Interviewer: What is the target, and where does the binder sit?

Designer: It is mL53, a large ribosomal subunit protein from Dothideomycetes, or possibly one domain of it. The binder, a nanobody, covers a site made of helix, strand and loop.

Interviewer: The target sequence is: MRSIAPTSCRRLACLPSSSSSQHPLLPAIMITRFLTDVRVTFNPFSLRSKPARLFLSLIPPNARSDGMKIESKMLPRTSKEPASLALKFKDGKEMNLNLDKMRIPEVMEEVDRHSRQLARKEELNGN

The starting nanobody, numbered sequentially along its chain, is: QVQLAESGGGLVQAGGSLRLSCAASGRTDDLSWMGWFRQAPGKERDFVAGILFHHDLIYYADSVKGRFTITRDNYKNTLYLQMDSLKPEDTAVYYCKGAGAYHYDYYESDVWGQGTLVTVSS

Computed backbone of the complex, before any changes:
């Protein structure tokens, strides 16, 4: 049972974000709907696999059934290649991130920056 | 704390099969990955197979693909390794490893079992 949700007020019945500048969007949730391909590359002998595992936890469980391709690639024991994340977006943009050098909030911001651009483009095109 | 206990090792003739088990107990809710490693006499510990719990991504070392099958029973918090078509080169102590992913600062280390010996005779 997690009781982390309630911080300053009870989230169950939290009084409305009445002054919430918070539009219906959730803060700190990575925008994943524009991703089409996710490949995580890691060395299973290294603690460096933790960022890869954390990133996968941020992807919704129904993403594969919605069409996202999610796969992993194991690096050999002797490999000096860093843990990495290869992403492809619906517009064809490819992004390759070095997970050895990045913390997860930085990864999320890189993904969200491009996703927000795509969201804006969607709005302009008729929605 | 998570604790891991392996079982199922033993002596088997080449071509035979064994099934290893790794029971996880304690604070297992934080686990996001489990896997098998092995260490032959005089060699370094090598990766055998692993499963990433998010999206059920499974990976095998090339030397065991097609012969070994990793599975997980979420109800019992138990990881299995079905080993078929065993060869003398598969002789090793097999170790279970578990790792968490949530709250990077909160969950500090990976956990290893104590190992179970598999001997494959020709």
């Amino acid at each position: 049972m997690r009781s982390i949700a309630p911080t300053s007020c009870r989230r169950l019945a939290c009084l409305p974000s009445s002054s919430s500048s918070q539009h219906p969007l959730l803060p700190a949730i990575m925008i994943t709907r524009f991703l089409t391909d996710v490949r995580v590359t890691f060395n299973p002998f290294s603690l460096r696999s933790k960022p890869a595992r954390l990133f996968l936890s941020l992807i919704p469980p129904n993403a594969r059934s919605d069409g996202m391709k999610i796969e992993s690639k194991m690096l050999p024991r002797t490999s000096k290649e860093p843990a990495s994340l290869a992403l492809k977006f619906k517009d064809g943009k490819e992004m390759n991130l070095n997970l050895d050098k990045m913390r997860i909030p930085e990864v999320m911001e890189e993904v969200d920056r491009h996703s927000r651009q795509l969201a804006r483009k969607e709005e302009l095109n008729g929605n | 704390q998570v604790q891991l206990a392996e079982s199922g090792g033993g002596l088997v003739q080449a071509g035979g099969s064994l099934r290893l088990s790794c029971a996880a107990s304690g604070r297992t809710d934080d686990l996001s990955w489990m896997g098998w490693f092995r260490q032959a006499p005089g060699k370094e510990r090598d990766f055998v197979a692993g499963i990433l719990f998010h999206h059920d991504l499974i990976y095998y070392a090339d030397s065991v693909k097609g012969r070994f099958t990793i599975t997980r029973d979420n109800y019992k918090n138990t990881l299995y390794l079905q080993m078929d078509s065993l060869k003398p080169e598969d002789t090793a102590v097999y170790y279970c490893k578990g790792a968490g992913a949530y709250h990077y600062d909160y969950y500090e280390s990976d956990v290893w079992g104590q190992g179970t010996l598999v001997t494959v005779s020709s």

How are variants judged?

Designer: Structures and outcomes alike come from a model's predictions, with nothing measured. Each variant is compared with the incumbent, the best design so far.

Interviewer: What about isoleucine in place of the binder's His54, in CDR2?

Designer: His54 rests against the target's helical Leu56 and Ser57. The variant is predicted to bind worse, with no reliable placement on the target. A branched side chain may fit poorly where a flat, polar ring lay.

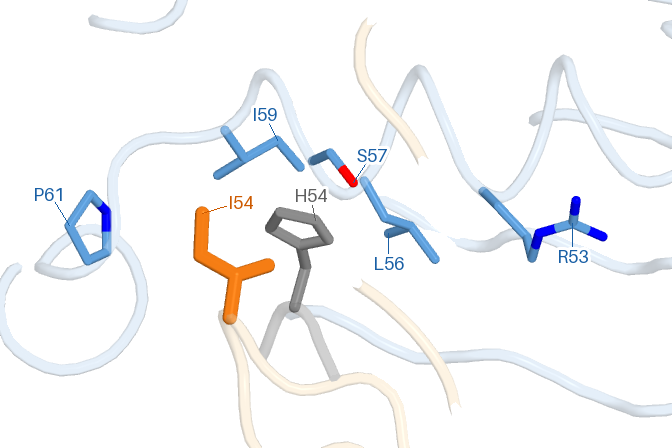
Isoleucine in place of His54 near target Leu56 and Ser57, with the old side chain gray, the new one orange and target residues blue. The close-ups each come from a single predicted structure, whose polar contacts are dashed; some don't hold up in repeat predictions, and the text doesn't count them.

Interviewer: And asparagine in place of His54, facing the same residues?

Designer: A predicted loss, again with an uncertain pose. Neither a greasy nor a small polar replacement serves, suggesting the ring itself matters.

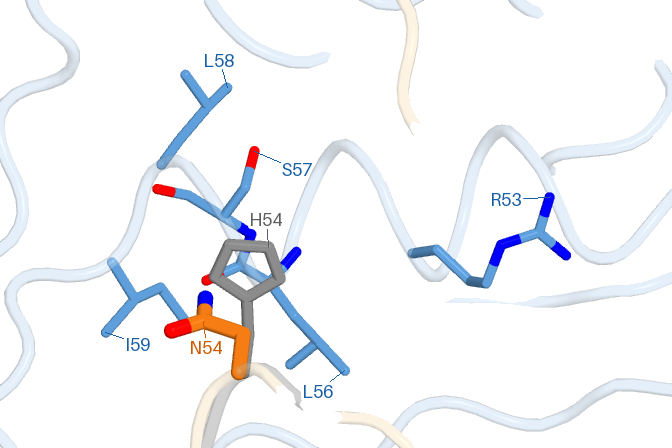
Asparagine in place of His54, overlaid on the earlier pose near target Leu56 and Ser57.

Interviewer: Tryptophan in place of Tyr104, in CDR3?

Designer: Tyr104 has no consistent contact with the target. Predicted affinity decreases, and the model cannot settle on a complex. The contacts don't explain why.

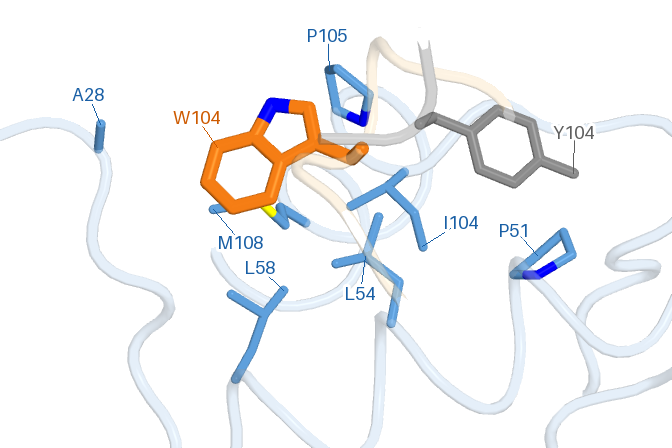
Tryptophan in place of Tyr104, overlaid on the earlier pose near target Pro51, Leu54 and Leu58.

Interviewer: Proline in place of Leu52, with asparagine in place of Ser109?

Designer: Leu52, in CDR2, lies against the target's Phe42 and Arg53, while Ser109, in CDR3, has no regular partner. The pair is less likely to bind, by the model, and its placement is uncertain. Proline could distort CDR2, but the swaps aren't separated.

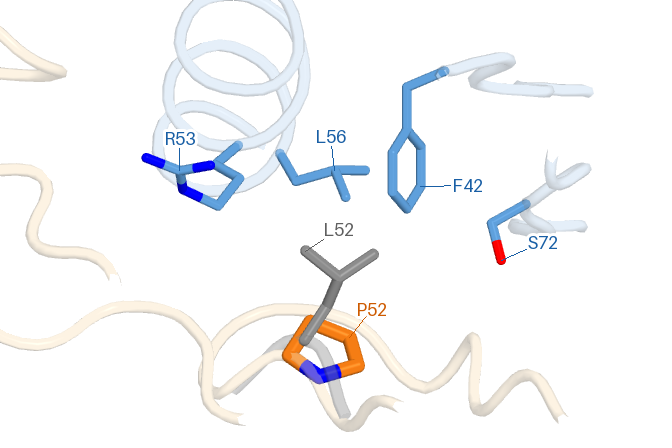
Proline in place of Leu52, overlaid on the earlier pose near target Phe42 and Arg53.

Interviewer: Methionine in place of His55?

Designer: This CDR2 histidine hydrogen-bonds to the backbone of target Leu56 and Ile59 and touches both, plus Arg64 and Ile70. Its own backbone bonds to Arg64. The variant is predicted to bind more weakly, without a dependable pose. Methionine cannot donate side-chain hydrogen bonds, which probably matters here.

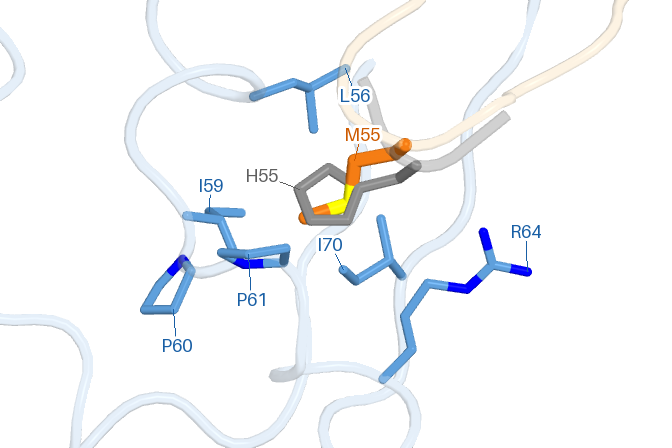
Methionine in place of His55, among target Leu56, Ile59, Arg64 and Ile70.

Interviewer: Arginine in place of the binder's Leu57?

Designer: Leu57, also in CDR2, leans on the target's Ile70 and Glu71. The swap is a predicted loss and leaves the docking unresolved. Despite the nearby glutamate, a long, charged side chain may suit the greasy Ile70 surface poorly.

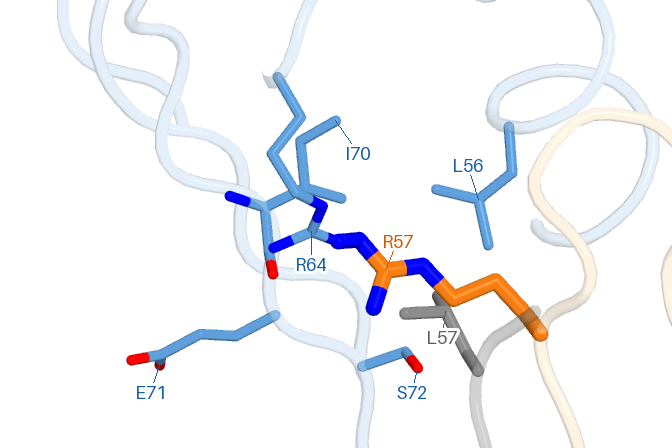
Arginine in place of Leu57, near target Ile70 and Glu71.

Interviewer: Isoleucine in place of Ser32, in CDR1?

Designer: Ser32 hydrogen-bonds to the target's Arg53. The variant is predicted to bind worse, and no trustworthy pose emerges. Isoleucine gives up the hydroxyl, apparently without offering the arginine anything in return.

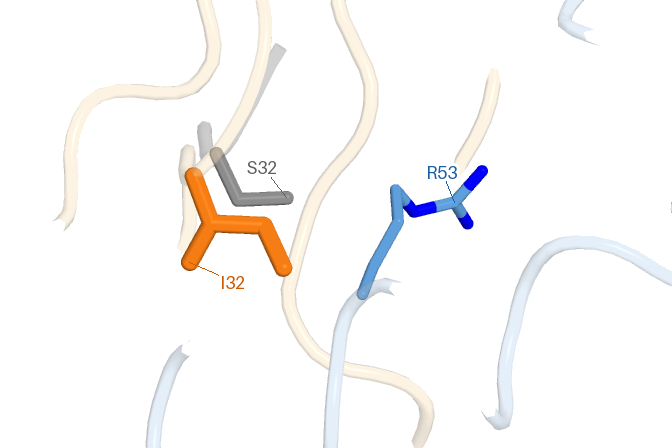
Isoleucine in place of Ser32, beside target Arg53.

Interviewer: Arginine in place of Tyr59, in CDR2?

Designer: Tyr59 covers the target's Lys73 and Met74 and hydrogen-bonds to the Met74 backbone. Predicted affinity decreases, with the binder's position unclear. Losing the ring and bringing positive charge near a lysine could both contribute.

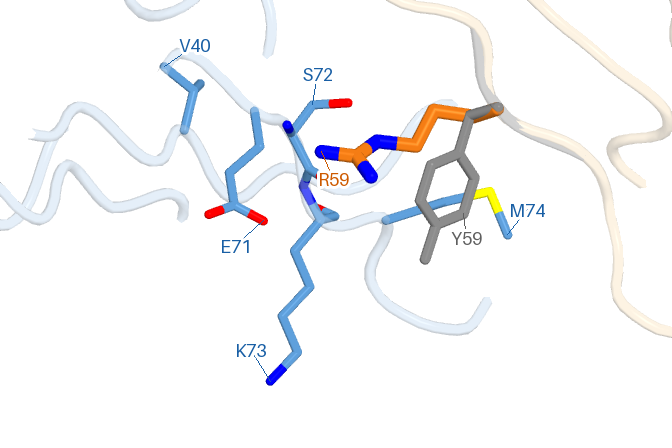
Arginine in place of Tyr59, overlaid on the earlier pose near target Lys73 and Met74.

Interviewer: Methionine in place of Ala101, in CDR3?

Designer: Ala101 only grazes the target's Leu54. This variant is predicted to bind more tightly and becomes the incumbent. Met101 lies against target Leu54 and Ser57, its backbone hydrogen-bonds to Lys50, and the binder's Ser32 now nestles against Arg53. The longer, flexible side chain seems to reach helix surface that alanine leaves uncovered.

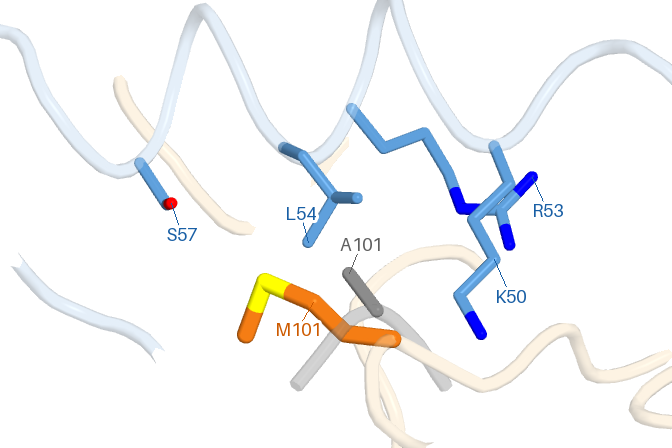
Methionine in place of Ala101, along target Lys50, Leu54 and Ser57.

Interviewer: Isoleucine in place of Ala99, with leucine in place of Met101?

Designer: Ala99, in CDR3, just brushes the target's Arg53, and Met101 has the contacts I described. Together they give a predicted loss. The pose shifts, and Ile99 only skims target Pro44 and Arg53. Leu101 keeps Leu54 but loses Ser57 and the Lys50 bond, while Ser32 loses its packing against Arg53. Leucine's shorter reach may be responsible, though Ile99 could be too.

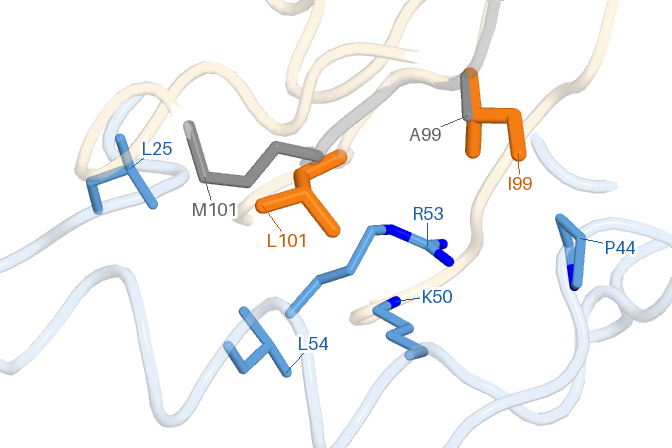
Leucine in place of Met101 and isoleucine in place of Ala99, with the old binder overlaid on the new pose near target Arg53 and Leu54.

Interviewer: Isoleucine in place of Leu57, with glutamate in place of Asp110?

Designer: In the incumbent, Leu57 touches the target's Leu56, Ile70 and Ser72, and Asp110, in CDR3, touches Leu47. The variant is less likely to bind, by the model, and lacks a settled pose. Both swaps are conservative, and the contacts don't show which matters.

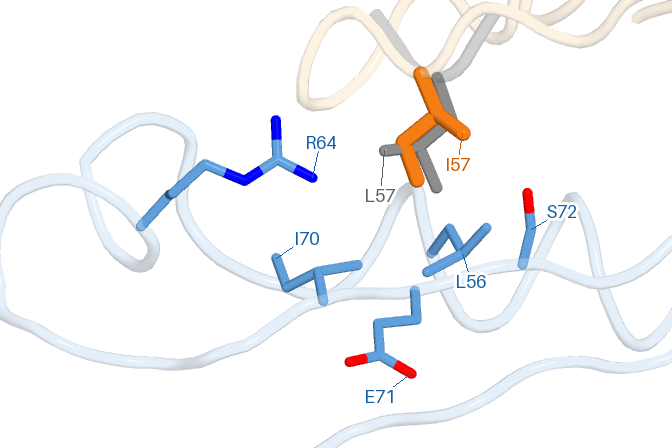
Isoleucine in place of Leu57, near target Leu56, Ile70 and Ser72.

Interviewer: Methionine in place of Leu57, with alanine in place of Tyr104?

Designer: Leu57 has those same partners, and Tyr104 now touches the target's His23. The pair is predicted to bind more weakly, with no convincing placement. Removing the ring or making position 57 more flexible could each be costly.

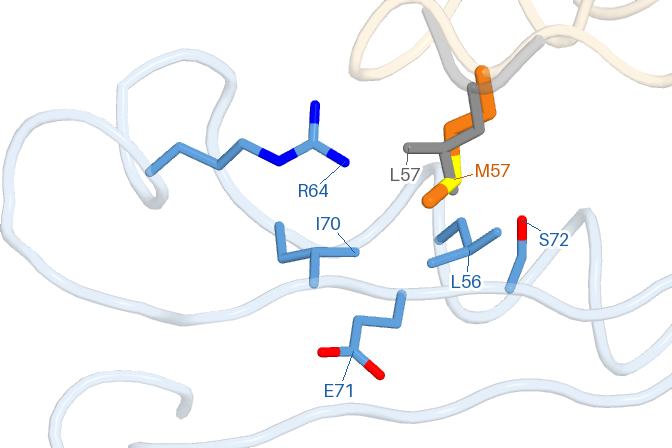
Methionine in place of Leu57, near target Leu56, Ile70 and Ser72.

Interviewer: Valine in place of Trp33, with isoleucine in place of Leu57?

Designer: Trp33, in CDR1, sits against the target's Pro44 and Arg53, and Leu57 against Leu56, Ile70 and Ser72. The result is a large predicted gain and a new incumbent.

The pose shifts. Val33 meets target Pro44 and Phe45, and Ile57 meets Ser72. The binder's Tyr59 gains Pro44 and its Lys97 gains Phe45, while Ser32 loses its bond and packing with Arg53, and Asp46 loses a salt bridge to target Arg77. Shedding tryptophan's bulk may let the binder settle onto that hydrophobic loop. Ile57 also appeared in a predicted loss, but with a different partner, so neither swap earns sole credit.

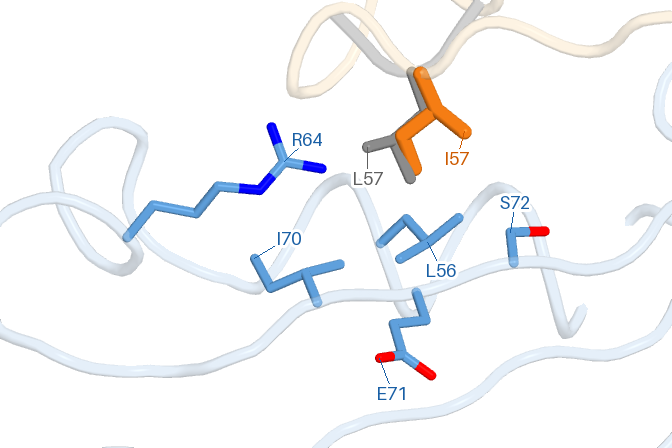
Isoleucine in place of Leu57, near target Leu56, Ile70 and Ser72.

Interviewer: Tyrosine in place of Ser32?

Designer: By now Ser32 hardly reaches the target's Arg53. Predicted affinity increases, and this becomes the incumbent. The pose shifts again, Tyr32 lies against Arg53, and the binder's Glu108 gains contact with target Lys50. An aromatic face suits arginine's flat, charged end, which may explain why tyrosine helps where isoleucine, in the earlier pose, did not.

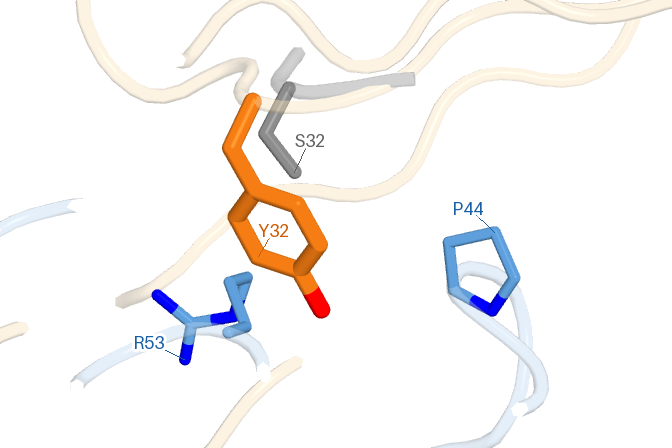
Tyrosine in place of Ser32, near target Pro44 and Arg53.

Interviewer: Leucine in place of Tyr32, taking away the ring beside Arg53?

Designer: That is predicted to bind worse. Leu32 finds no lasting partner, and Glu108 loses Lys50. Hydrophobic bulk alone seems insufficient.

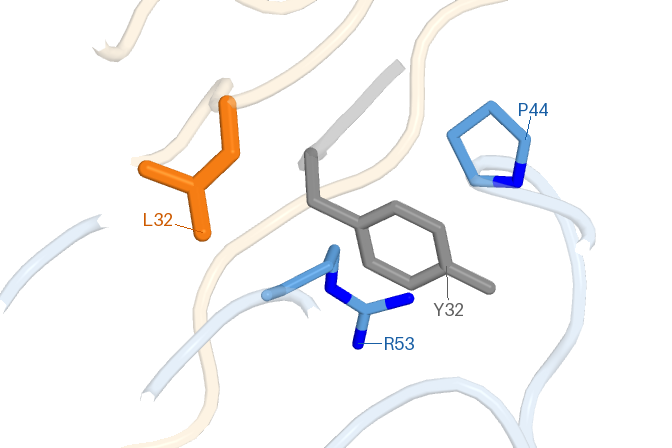
Leucine in place of Tyr32, near target Pro44 and Arg53.

Interviewer: Aspartate in place of His55?

Designer: His55 still bonds to the backbone of target Leu56 and Ile59, touches Ile59 and Ile70, and bonds to Arg64 through its own backbone. The swap brings a large predicted loss and no credible pose. Like methionine, charged aspartate lacks a side-chain hydrogen-bond donor, and it would probably sit badly near backbone carbonyls and greasy side chains.

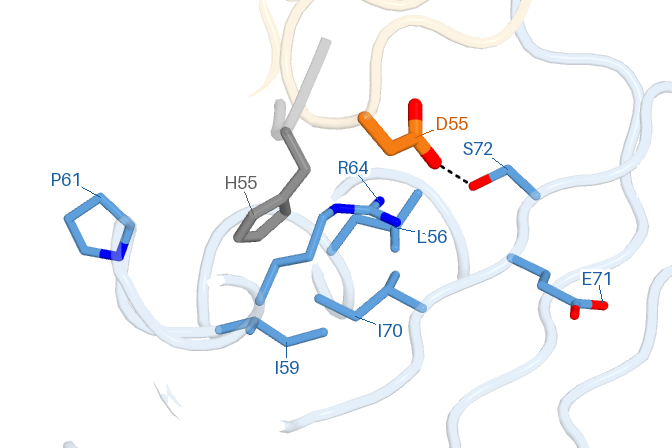
Aspartate in place of His55, among target Leu56, Ile59, Arg64 and Ile70.

Interviewer: Which design is best overall?

Designer: The one carrying Tyr32, Val33, Ile57 and Met101. It is predicted to bind far better than the start, with a confidently modelled interface. Its sequence is: QVQLAESGGGLVQAGGSLRLSCAASGRTDDLYVMGWFRQAPGKERDFVAGILFHHDIIYYADSVKGRFTITRDNYKNTLYLQMDSLKPEDTAVYYCKGAGMYHYDYYESDVWGQGTLVTVSS

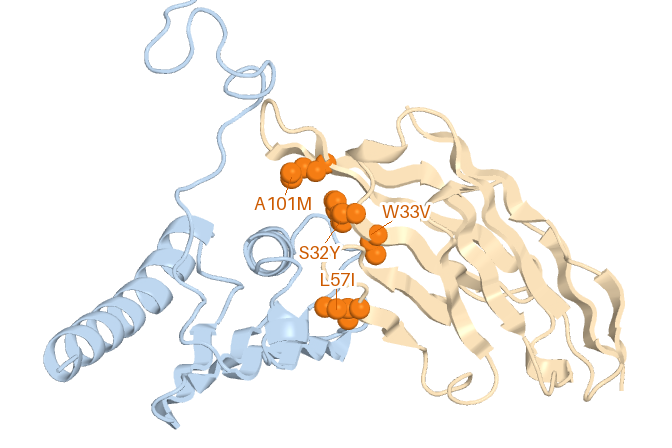
The final complex, with the target pale blue, the binder pale orange and side chains that differ from the start as orange spheres.

Interviewer: So what does this target want from a binder?

Designer: The predictions favor hydrophobic cover for the target's Pro44, Phe45 and Met74, shared among the binder's Val33, Phe37, Phe47, Tyr59 and Lys97. In CDR2 they favor histidine at 54 against the helix and at 55 for backbone hydrogen bonds. Leu52 meets target Phe42, and Ile57, favored together with Val33, meets Leu56 and Ser72.

Target Arg53 is best served by an aromatic ring at binder position 32 and also forms a salt bridge with Glu108. The binder's Glu44 pairs with Arg77, and its Tyr106 covers Pro24 and Leu25. Methionine at 101 helped when introduced, though it is not among the final pose's main contacts.

The predictions argue against replacing either histidine, putting arginine at 57 or 59, using tryptophan at 104, or placing a branched aliphatic side chain at 32.